User: A tyrosine on one of the target's helices sits in the middle of this site, with an arginine beside it. The target is Peptidase E from Actinomycetota, possibly just one domain: MRRKTPQIVALGGGGFSMERERSLLDDYVLSLTEAARPRVCFLPTASGDADHYVVRFYRRFSPTCEASHVSLFRRDQGTSGVEDDLASHLLAQDLIYVGGGNVVSMLGAWHAYGLDDILRKAWRRGVVMCGPSAGSLCWFDEALSAFHGAPRSVRGLGLLPYSNCVHYNAEPDRRAEYHRFVRDSMLSGFAVEDGVALHFRRTRLARVVSARPDGRAYRVERCGRSVQETSLEVAFLGAASEPPGASTSEPSELALARAGGASRRQRRRSTLAGGARAAARRGAATAAPLPA

The starting design is a 77-residue minibinder: GYQKYIDRNQEMLKTGEFDYQEQKDRFEQFRSLREEELVENFSFLLDMIKKNKDNPKKYRTYSGLFSRAMIKFLKEQ

The predicted pose of the binder on its target:
Amino acid sequence: MRRKTPQIVALGGGGFSMERERSLLDDYVLSLTEAARPRVCFLPTASGDADHYVVRFYRRFSPTCEASHVSLFRRDQGTSGVEDDLASHLLAQDLIYVGGGNVVSMLGAWHAYGLDDILRKAWRRGVVMCGPSAGSLCWFDEALSAFHGAPRSVRGLGLLPYSNCVHYNAEPDRRAEYHRFVRDSMLSGFAVEDGVALHFRRTRLARVVSARPDGRAYRVERCGRSVQETSLEVAFLGAASEPPGASTSEPSELALARAGGASRRQRRRSTLAGGARAAARRGAATAAPLPA
Amino acid sequence: GYQKYIDRNQEMLKTGEFDYQEQKDRFEQFRSLREEELVENFSFLLDMIKKNKDNPKKYRTYSGLFSRAMIKFLKEQ
Repeated sequence: MRRKTPQIVALGGGGFSMERERSLLDDYVLSLTEAARPRVCFLPTASGDADHYVVRFYRRFSPTCEASHVSLFRRDQGTSGVEDDLASHLLAQDLIYVGGGNVVSMLGAWHAYGLDDILRKAWRRGVVMCGPSAGSLCWFDEALSAFHGAPRSVRGLGLLPYSNCVHYNAEPDRRAEYHRFVRDSMLSGFAVEDGVALHFRRTRLARVVSARPDGRAYRVERCGRSVQETSLEVAFLGAASEPPGASTSEPSELALARAGGASRRQRRRSTLAGGARAAARRGAATAAPLPA
Repeated sequence: GYQKYIDRNQEMLKTGEFDYQEQKDRFEQFRSLREEELVENFSFLLDMIKKNKDNPKKYRTYSGLFSRAMIKFLKEQ
């Protein structure tokens, strides 16, 4: 069997668990599986297996995917979703989706069940790994967690040899906090706003995508005794506003919107201009934003 | 008030024996008194339970989610 390139899509925030409407980020991640009906497994560990997140997951993914979940805190109740060999099940997936919440608690529970090693193996085999918030932080070597208020450094699974900070635009002090940690001791890394995702192939950042026209992500690096933050190029997934023939096709249009959730080529006619590195791709080549 | 229904759902979680018509009838009695998302979740779960009656693993998954959600709702009343 040919090995697929390991991939991680780290969402700063968003997806089905955080957005009321269908998420362009979820469509993007599903497109990476290259499967008509992908096998998708949800890990709600960070929320303590909160049932409303599990139900939202099934509502979003069960119509078009082979959906499952693993509830580590309810394994002895016969309603945990997956009862059999966890390793065999997780390794058979096309996509493993990790929910947000308390990243420290999640990593502890994963270690107790040996899931951390299973997830490393799944990633190496080319299962697409993704998630927002805690489900982003967990893939990195280090991460800034503020789940219970005060920010702290957390060691993740170490699949990506960087640090990570999520929800970057959600609180006024988040940027300053992340800069301080990177300056003092934390690895250089990536900061990601809500609605934005980092797409890694192996350990290399391949692309940054956004469900929001003004969404941003940053490379944050220690430079001597200071920190430099550099804006990353972001592709807006709603750029192509209207698919061809949209007025005449409903079921096909849903599938097309899901598969091509980003129109990444149009108005990016790549002309060199002084401030070109500041603006979202939208102003350069992309169509109007879609509804929220 | 609602302890009898809570006990019934707890029994269903233990045994895996989900009575579809009983649970649907209970949901319909509460339909007009609850939040929009909660109504949507119960409706979705009932649909999935019905669609998966010949798939034991999915049936138990969806019926378990329904029963736990109903227990939580009833305890909050």

How do they meet?

Model: That tyrosine is the target's Tyr58. The binder's third and fourth helices lie against it and its neighbours Val55 and Arg59, with salt bridges around the edges. Every structure and outcome here comes from a prediction model, and no binding has been measured.

User: What happens with methionine in place of the binder's Leu45?

Model: Leu45, on the third helix, rests against the target's Val55. The variant ranks worse than the starting design. Methionine still reaches Val55, and the binder's Glu40 gains a salt bridge to target Arg20, so the contacts don't explain the drop.

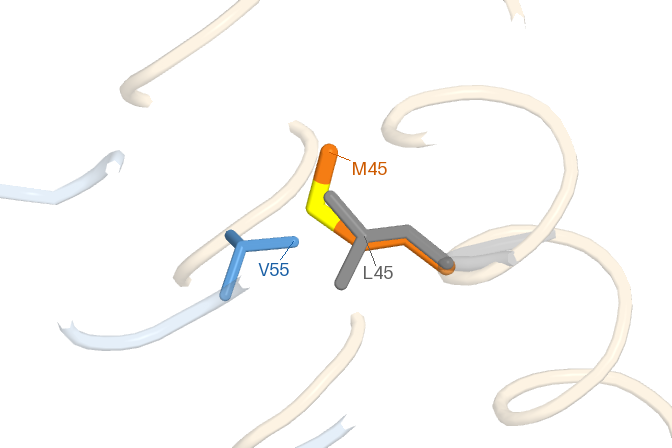
Methionine in place of Leu45 near Val55, with the old side chain gray, the new one orange and target residues blue. Each close-up shows one of several predicted models, with close polar atoms joined by dashes; the text follows the consensus of the predictions, so the two can differ.

User: And glutamate in place of Phe44?

Model: This third-helix ring lies against the target's Tyr58 and Arg59. Predicted binding is far weaker, and the model cannot place the binder with confidence. A charge that might pair with Arg59 apparently cannot make up for the ring's broad surface.

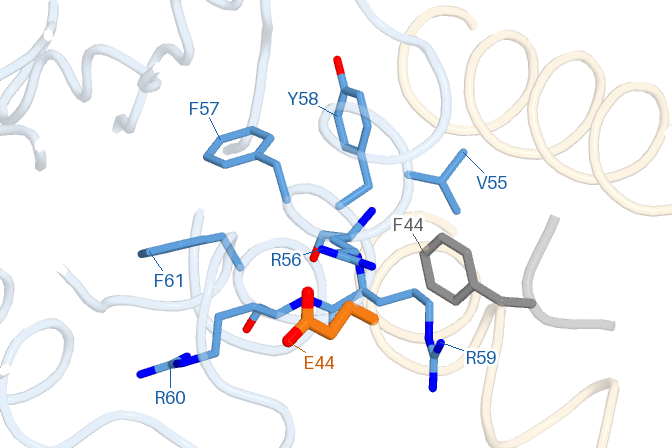
Glutamate in place of Phe44, with target residues Val55 through Phe61.

User: What about arginine in place of Leu45?

Model: Giving up the leucine that meets the target's Val55, this variant scores far below the starting design. The binder sits differently, with Arg45 only grazing target Ala288. A long, charged side chain probably suits the small, nonpolar valine poorly.

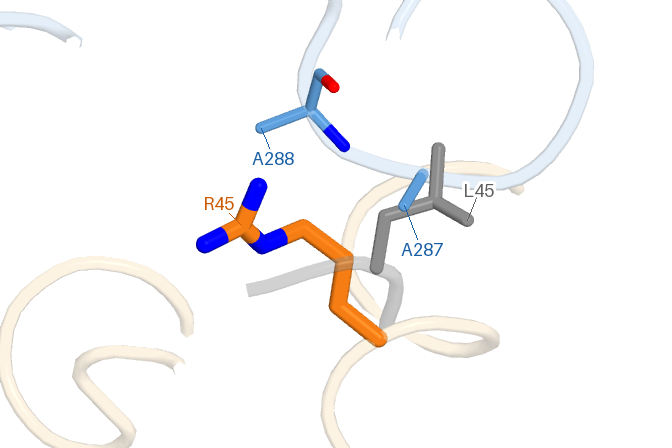
Arginine in place of Leu45, with target Ala287 and Ala288.

User: Threonine in place of Leu13?

Model: Leu13, on the first helix, just brushes the target's Gln77. By the model, the variant is much less likely to bind, and no reliable pose emerges. So faint a contact hardly explains that. Leucine may support the binder's own fold, and threonine is less comfortable in helices.

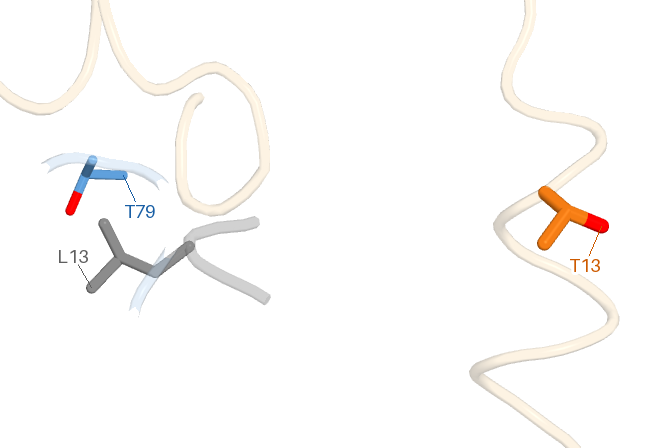
Threonine in place of Leu13, with target Thr79.

User: What does serine in place of Glu35 do?

Model: Glu35 lies in a binder loop and has no lasting contact with the target. The variant ranks better and becomes the working design. Serine makes no steady contact either, although the binder's Arg68 gains a hydrogen bond to the backbone of target Thr79. The benefit seems indirect, perhaps through the loop's shape.

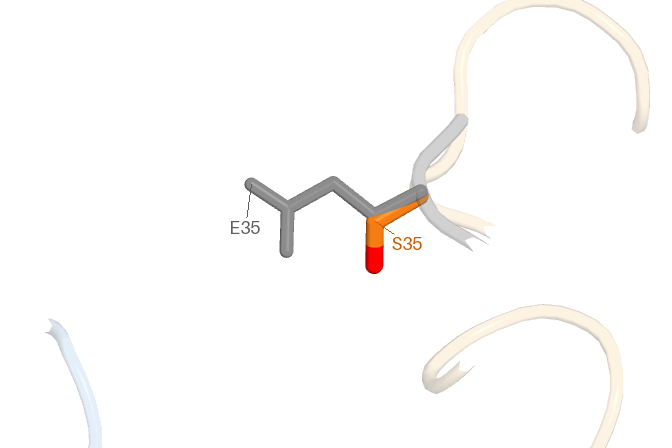
Serine in place of Glu35, with no target residue close enough to draw.

User: With Ser35 carried forward, how does leucine in place of Phe44 fare?

Model: The mutation removes the ring lying on the target's Tyr58 and Arg59, and predicted binding is much weaker than for the working design. Leucine touches both residues, but the binder adopts another pose. Being hydrophobic seems insufficient here, so the flat aromatic shape probably matters.

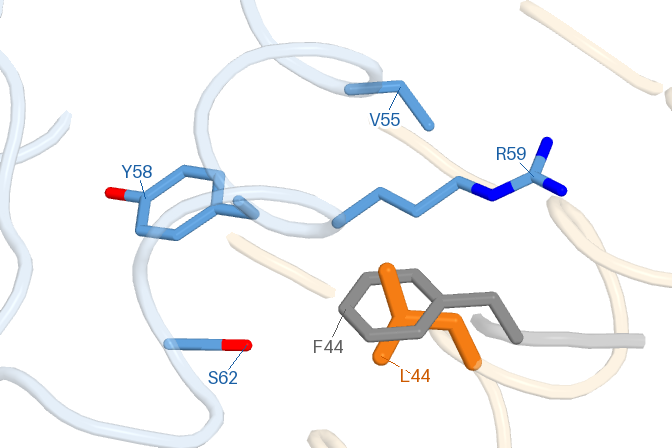
Leucine in place of Phe44, with target Val55, Tyr58, Arg59 and Ser62.

User: Histidine in place of Met48?

Model: Met48, on the third helix, lightly touches the target's Ser62. This variant ranks far worse. Histidine keeps that faint contact, yet the pose changes. A rigid, polar ring may fit badly where a flexible chain sat, though the contacts alone don't show why.

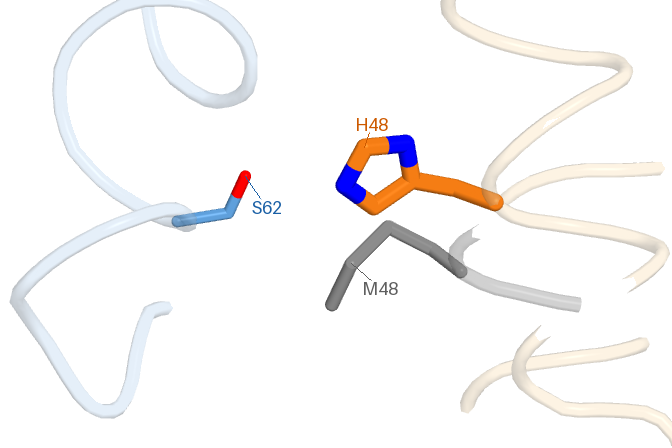
Histidine in place of Met48, with target Ser62.

User: What about serine in place of the binder's Tyr62?

Model: Tyr62 reaches from the fourth helix to press against the target's Tyr58. The variant scores far below the working design, and its placement is uncertain. Serine is presumably too short to replace the contact between the two rings.

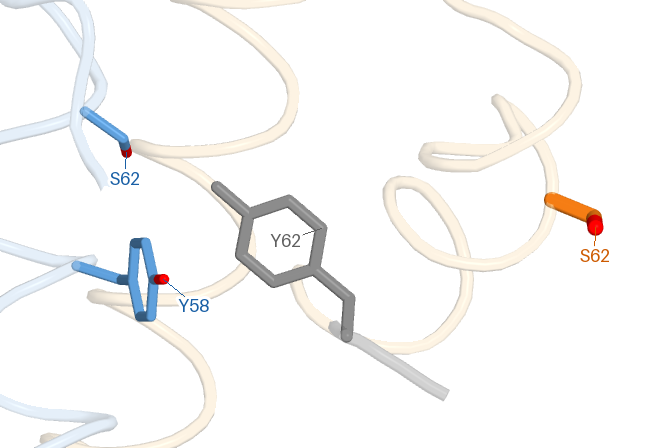
Serine in place of Tyr62, with target Tyr58 and Ser62.

User: And asparagine in place of Phe44?

Model: Without the phenylalanine against the target's Tyr58 and Arg59, the binder is less likely to bind, by the model. Asparagine touches Arg59 and hydrogen-bonds to target Ser62 and the backbone of Tyr58, while binder Met48 settles against those last two. However, the binder's Lys58 loses its salt bridge to target Glu66, and its Arg60 lets go of target Gly78. The new bonds may explain why the drop is milder than with leucine or glutamate.

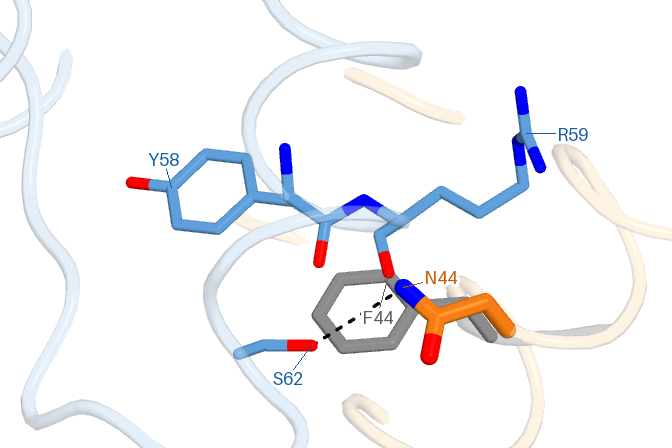
Asparagine in place of Phe44, with target Tyr58, Arg59 and Ser62.

User: Glutamate in place of Lys57?

Model: This fourth-helix lysine pairs with the target's Asp84 in the starting design but has no steady partner in the working design. The variant ranks about the same and is not kept. The pose shifts, Glu57 skims target Gly78, and binder Phe18 replaces Arg60 against target Thr79. Positive charge seems dispensable at this position.

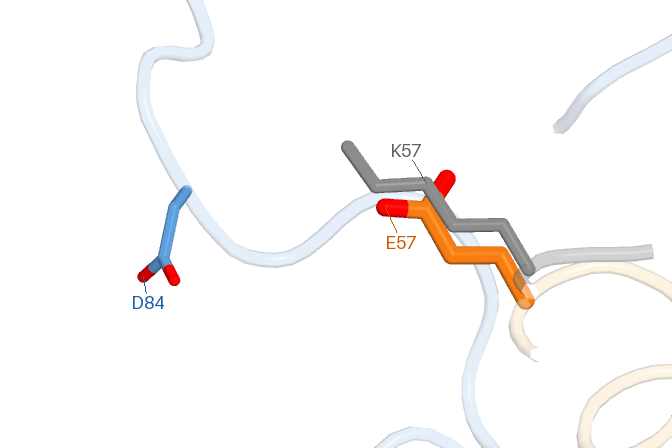
Glutamate in place of Lys57, with target Asp84.

User: How about glutamine in place of Tyr62?

Model: The ring that meets the target's Tyr58 is removed, and predicted binding is far weaker. Glutamine finds no stable contact, the binder shifts, and its Arg60 loses a hydrogen bond to the backbone of target Gly78. A longer polar side chain apparently cannot stand in for the ring either.

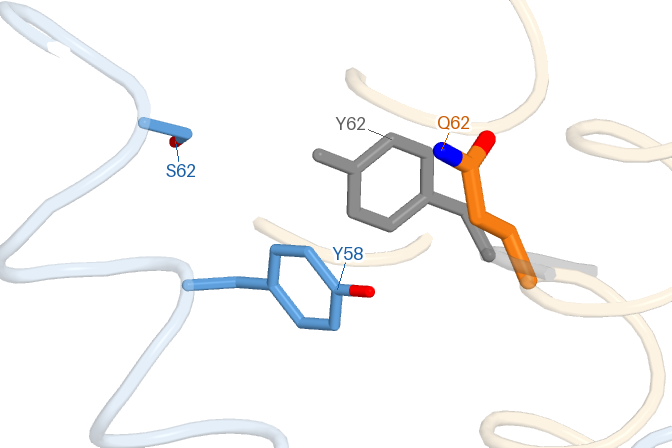
Glutamine in place of Tyr62, with target Tyr58 and Ser62.

User: What does glutamate in place of Phe44 do now that Ser35 is present?

Model: Phe44 still covers the target's Tyr58 and Arg59 in the working design. The variant ranks far worse, again without a trustworthy pose. The loop mutation does not appear to ease the need for that ring.

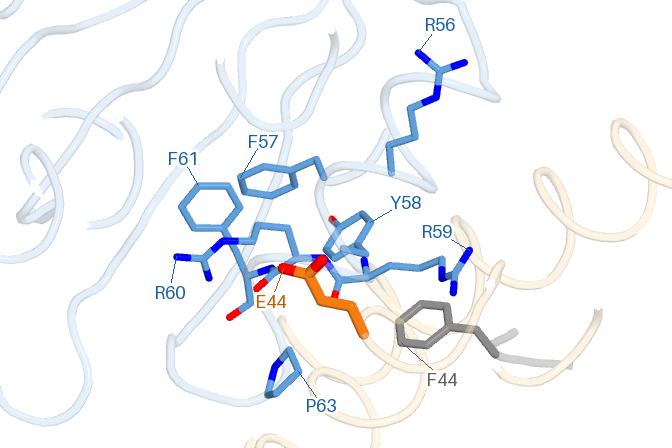
Glutamate in place of Phe44, with target Arg56 through Phe61, and Pro63.

User: Lysine in place of the binder's Arg60?

Model: From the fourth helix, Arg60 lies against the target's Gly78 and Thr79 and hydrogen-bonds to the Gly78 backbone. The variant scores level with the working design, which stays unchanged. Lysine keeps only the packing on Gly78, while binder Phe18 picks up Thr79. That exchange may offset the loss, or the hydrogen bond may contribute little.

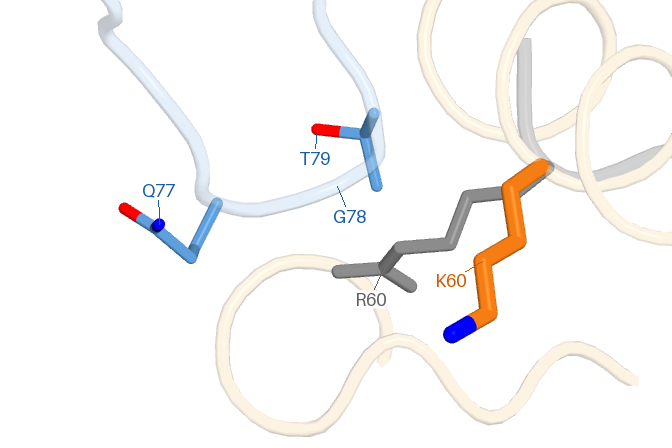
Lysine in place of Arg60, with target Gln77, Gly78 and Thr79.

User: And leucine in place of Tyr62?

Model: Here a branched side chain replaces the ring touching the target's Tyr58. The variant scores below the working design. Leucine holds no steady contact, and the binder also loses Thr61's packing on Tyr58, Lys58's salt bridge to Glu66 and Arg60's hydrogen bond to Gly78. It does less harm than serine or glutamine, suggesting that nonpolar bulk helps but only partly replaces the ring.

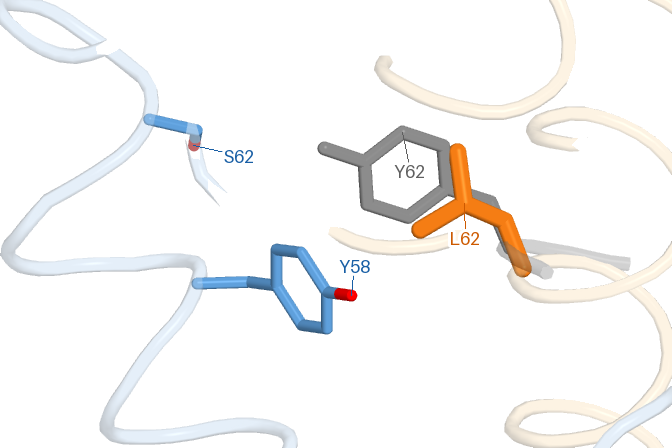
Leucine in place of Tyr62, with target Tyr58 and Ser62.

User: What about leucine in place of Lys57?

Model: Lys57 has no consistent target contact in the working design. Predicted binding is stronger, so this variant becomes the working design. Leucine nestles against Ser80 in a target loop, although the binder's Arg60 and Arg68 both lose contact with target Thr79. A nonpolar side chain probably settles on this loop more readily than either charged one.

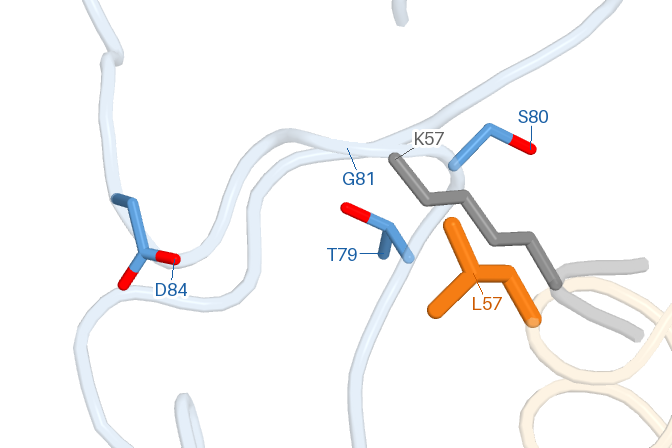
Leucine in place of Lys57, with target Thr79, Ser80, Gly81 and Asp84.

User: Methionine in place of Leu38?

Model: Leu38 is on the third helix and makes no regular contact with the target. The variant is about as likely to bind, by the model, and is not kept. Methionine also finds no partner, so this conservative mutation probably leaves the interface alone.

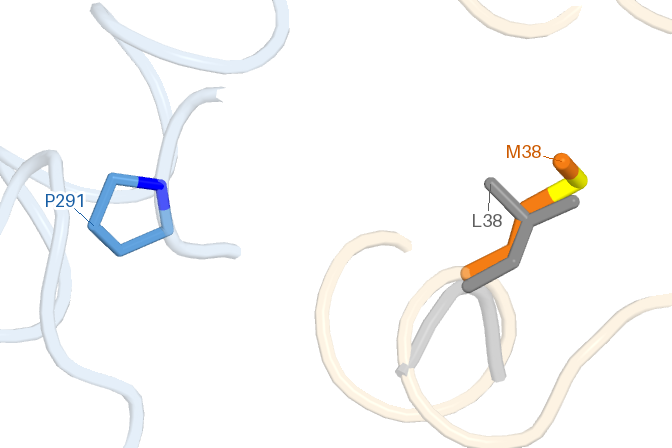
Methionine in place of Leu38, with target Pro291.

User: Which design comes out best overall?

Model: The one with serine in place of Glu35 and leucine in place of Lys57. It ranks far better than the start, and its predicted interface is confident: GYQKYIDRNQEMLKTGEFDYQEQKDRFEQFRSLRSEELVENFSFLLDMIKKNKDNPLKYRTYSGLFSRAMIKFLKEQ

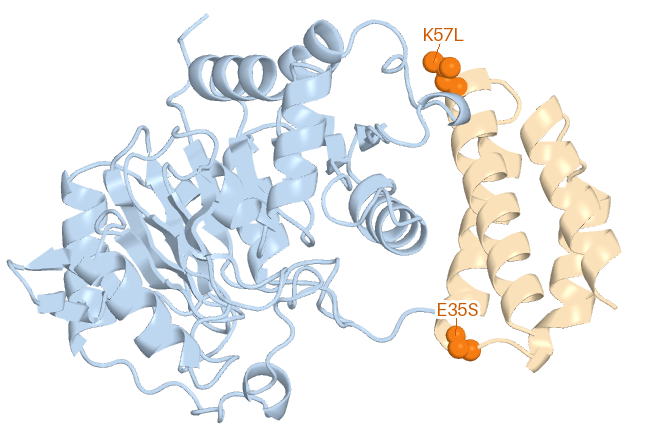
The final complex, with the target pale blue, the binder pale orange and the mutated side chains Ser35 and Leu57 as orange spheres.

User: So what does this target want from a binder?

Model: The predictions favor aromatic rings around the target's Tyr58: the binder's Phe44, which also covers Arg59, and its Tyr62. Every replacement tried at either position ranks worse. They also favor leucine at binder position 45 against target Val55, leucine at 57 against target Ser80, and serine in the loop at 35.

Other contacts are present but untested by mutation. The binder's Leu65 spans target Asp51, Val54, Val55 and Tyr58. Its Thr61 touches Tyr58 and hydrogen-bonds to the Gly78 backbone, while its Asn41 touches Val55 and hydrogen-bonds to Arg59. Around them, binder Glu37, Glu40, Lys58 and Arg68 form salt bridges with target Arg56, Arg59, Glu66 and Asp51, respectively.

Binder positions 38 and 60 tolerate conservative mutations. The predictions argue against removing either ring, putting charge at 44 or 45, and introducing threonine at 13 or histidine at 48, even though the original residues there hardly meet the target.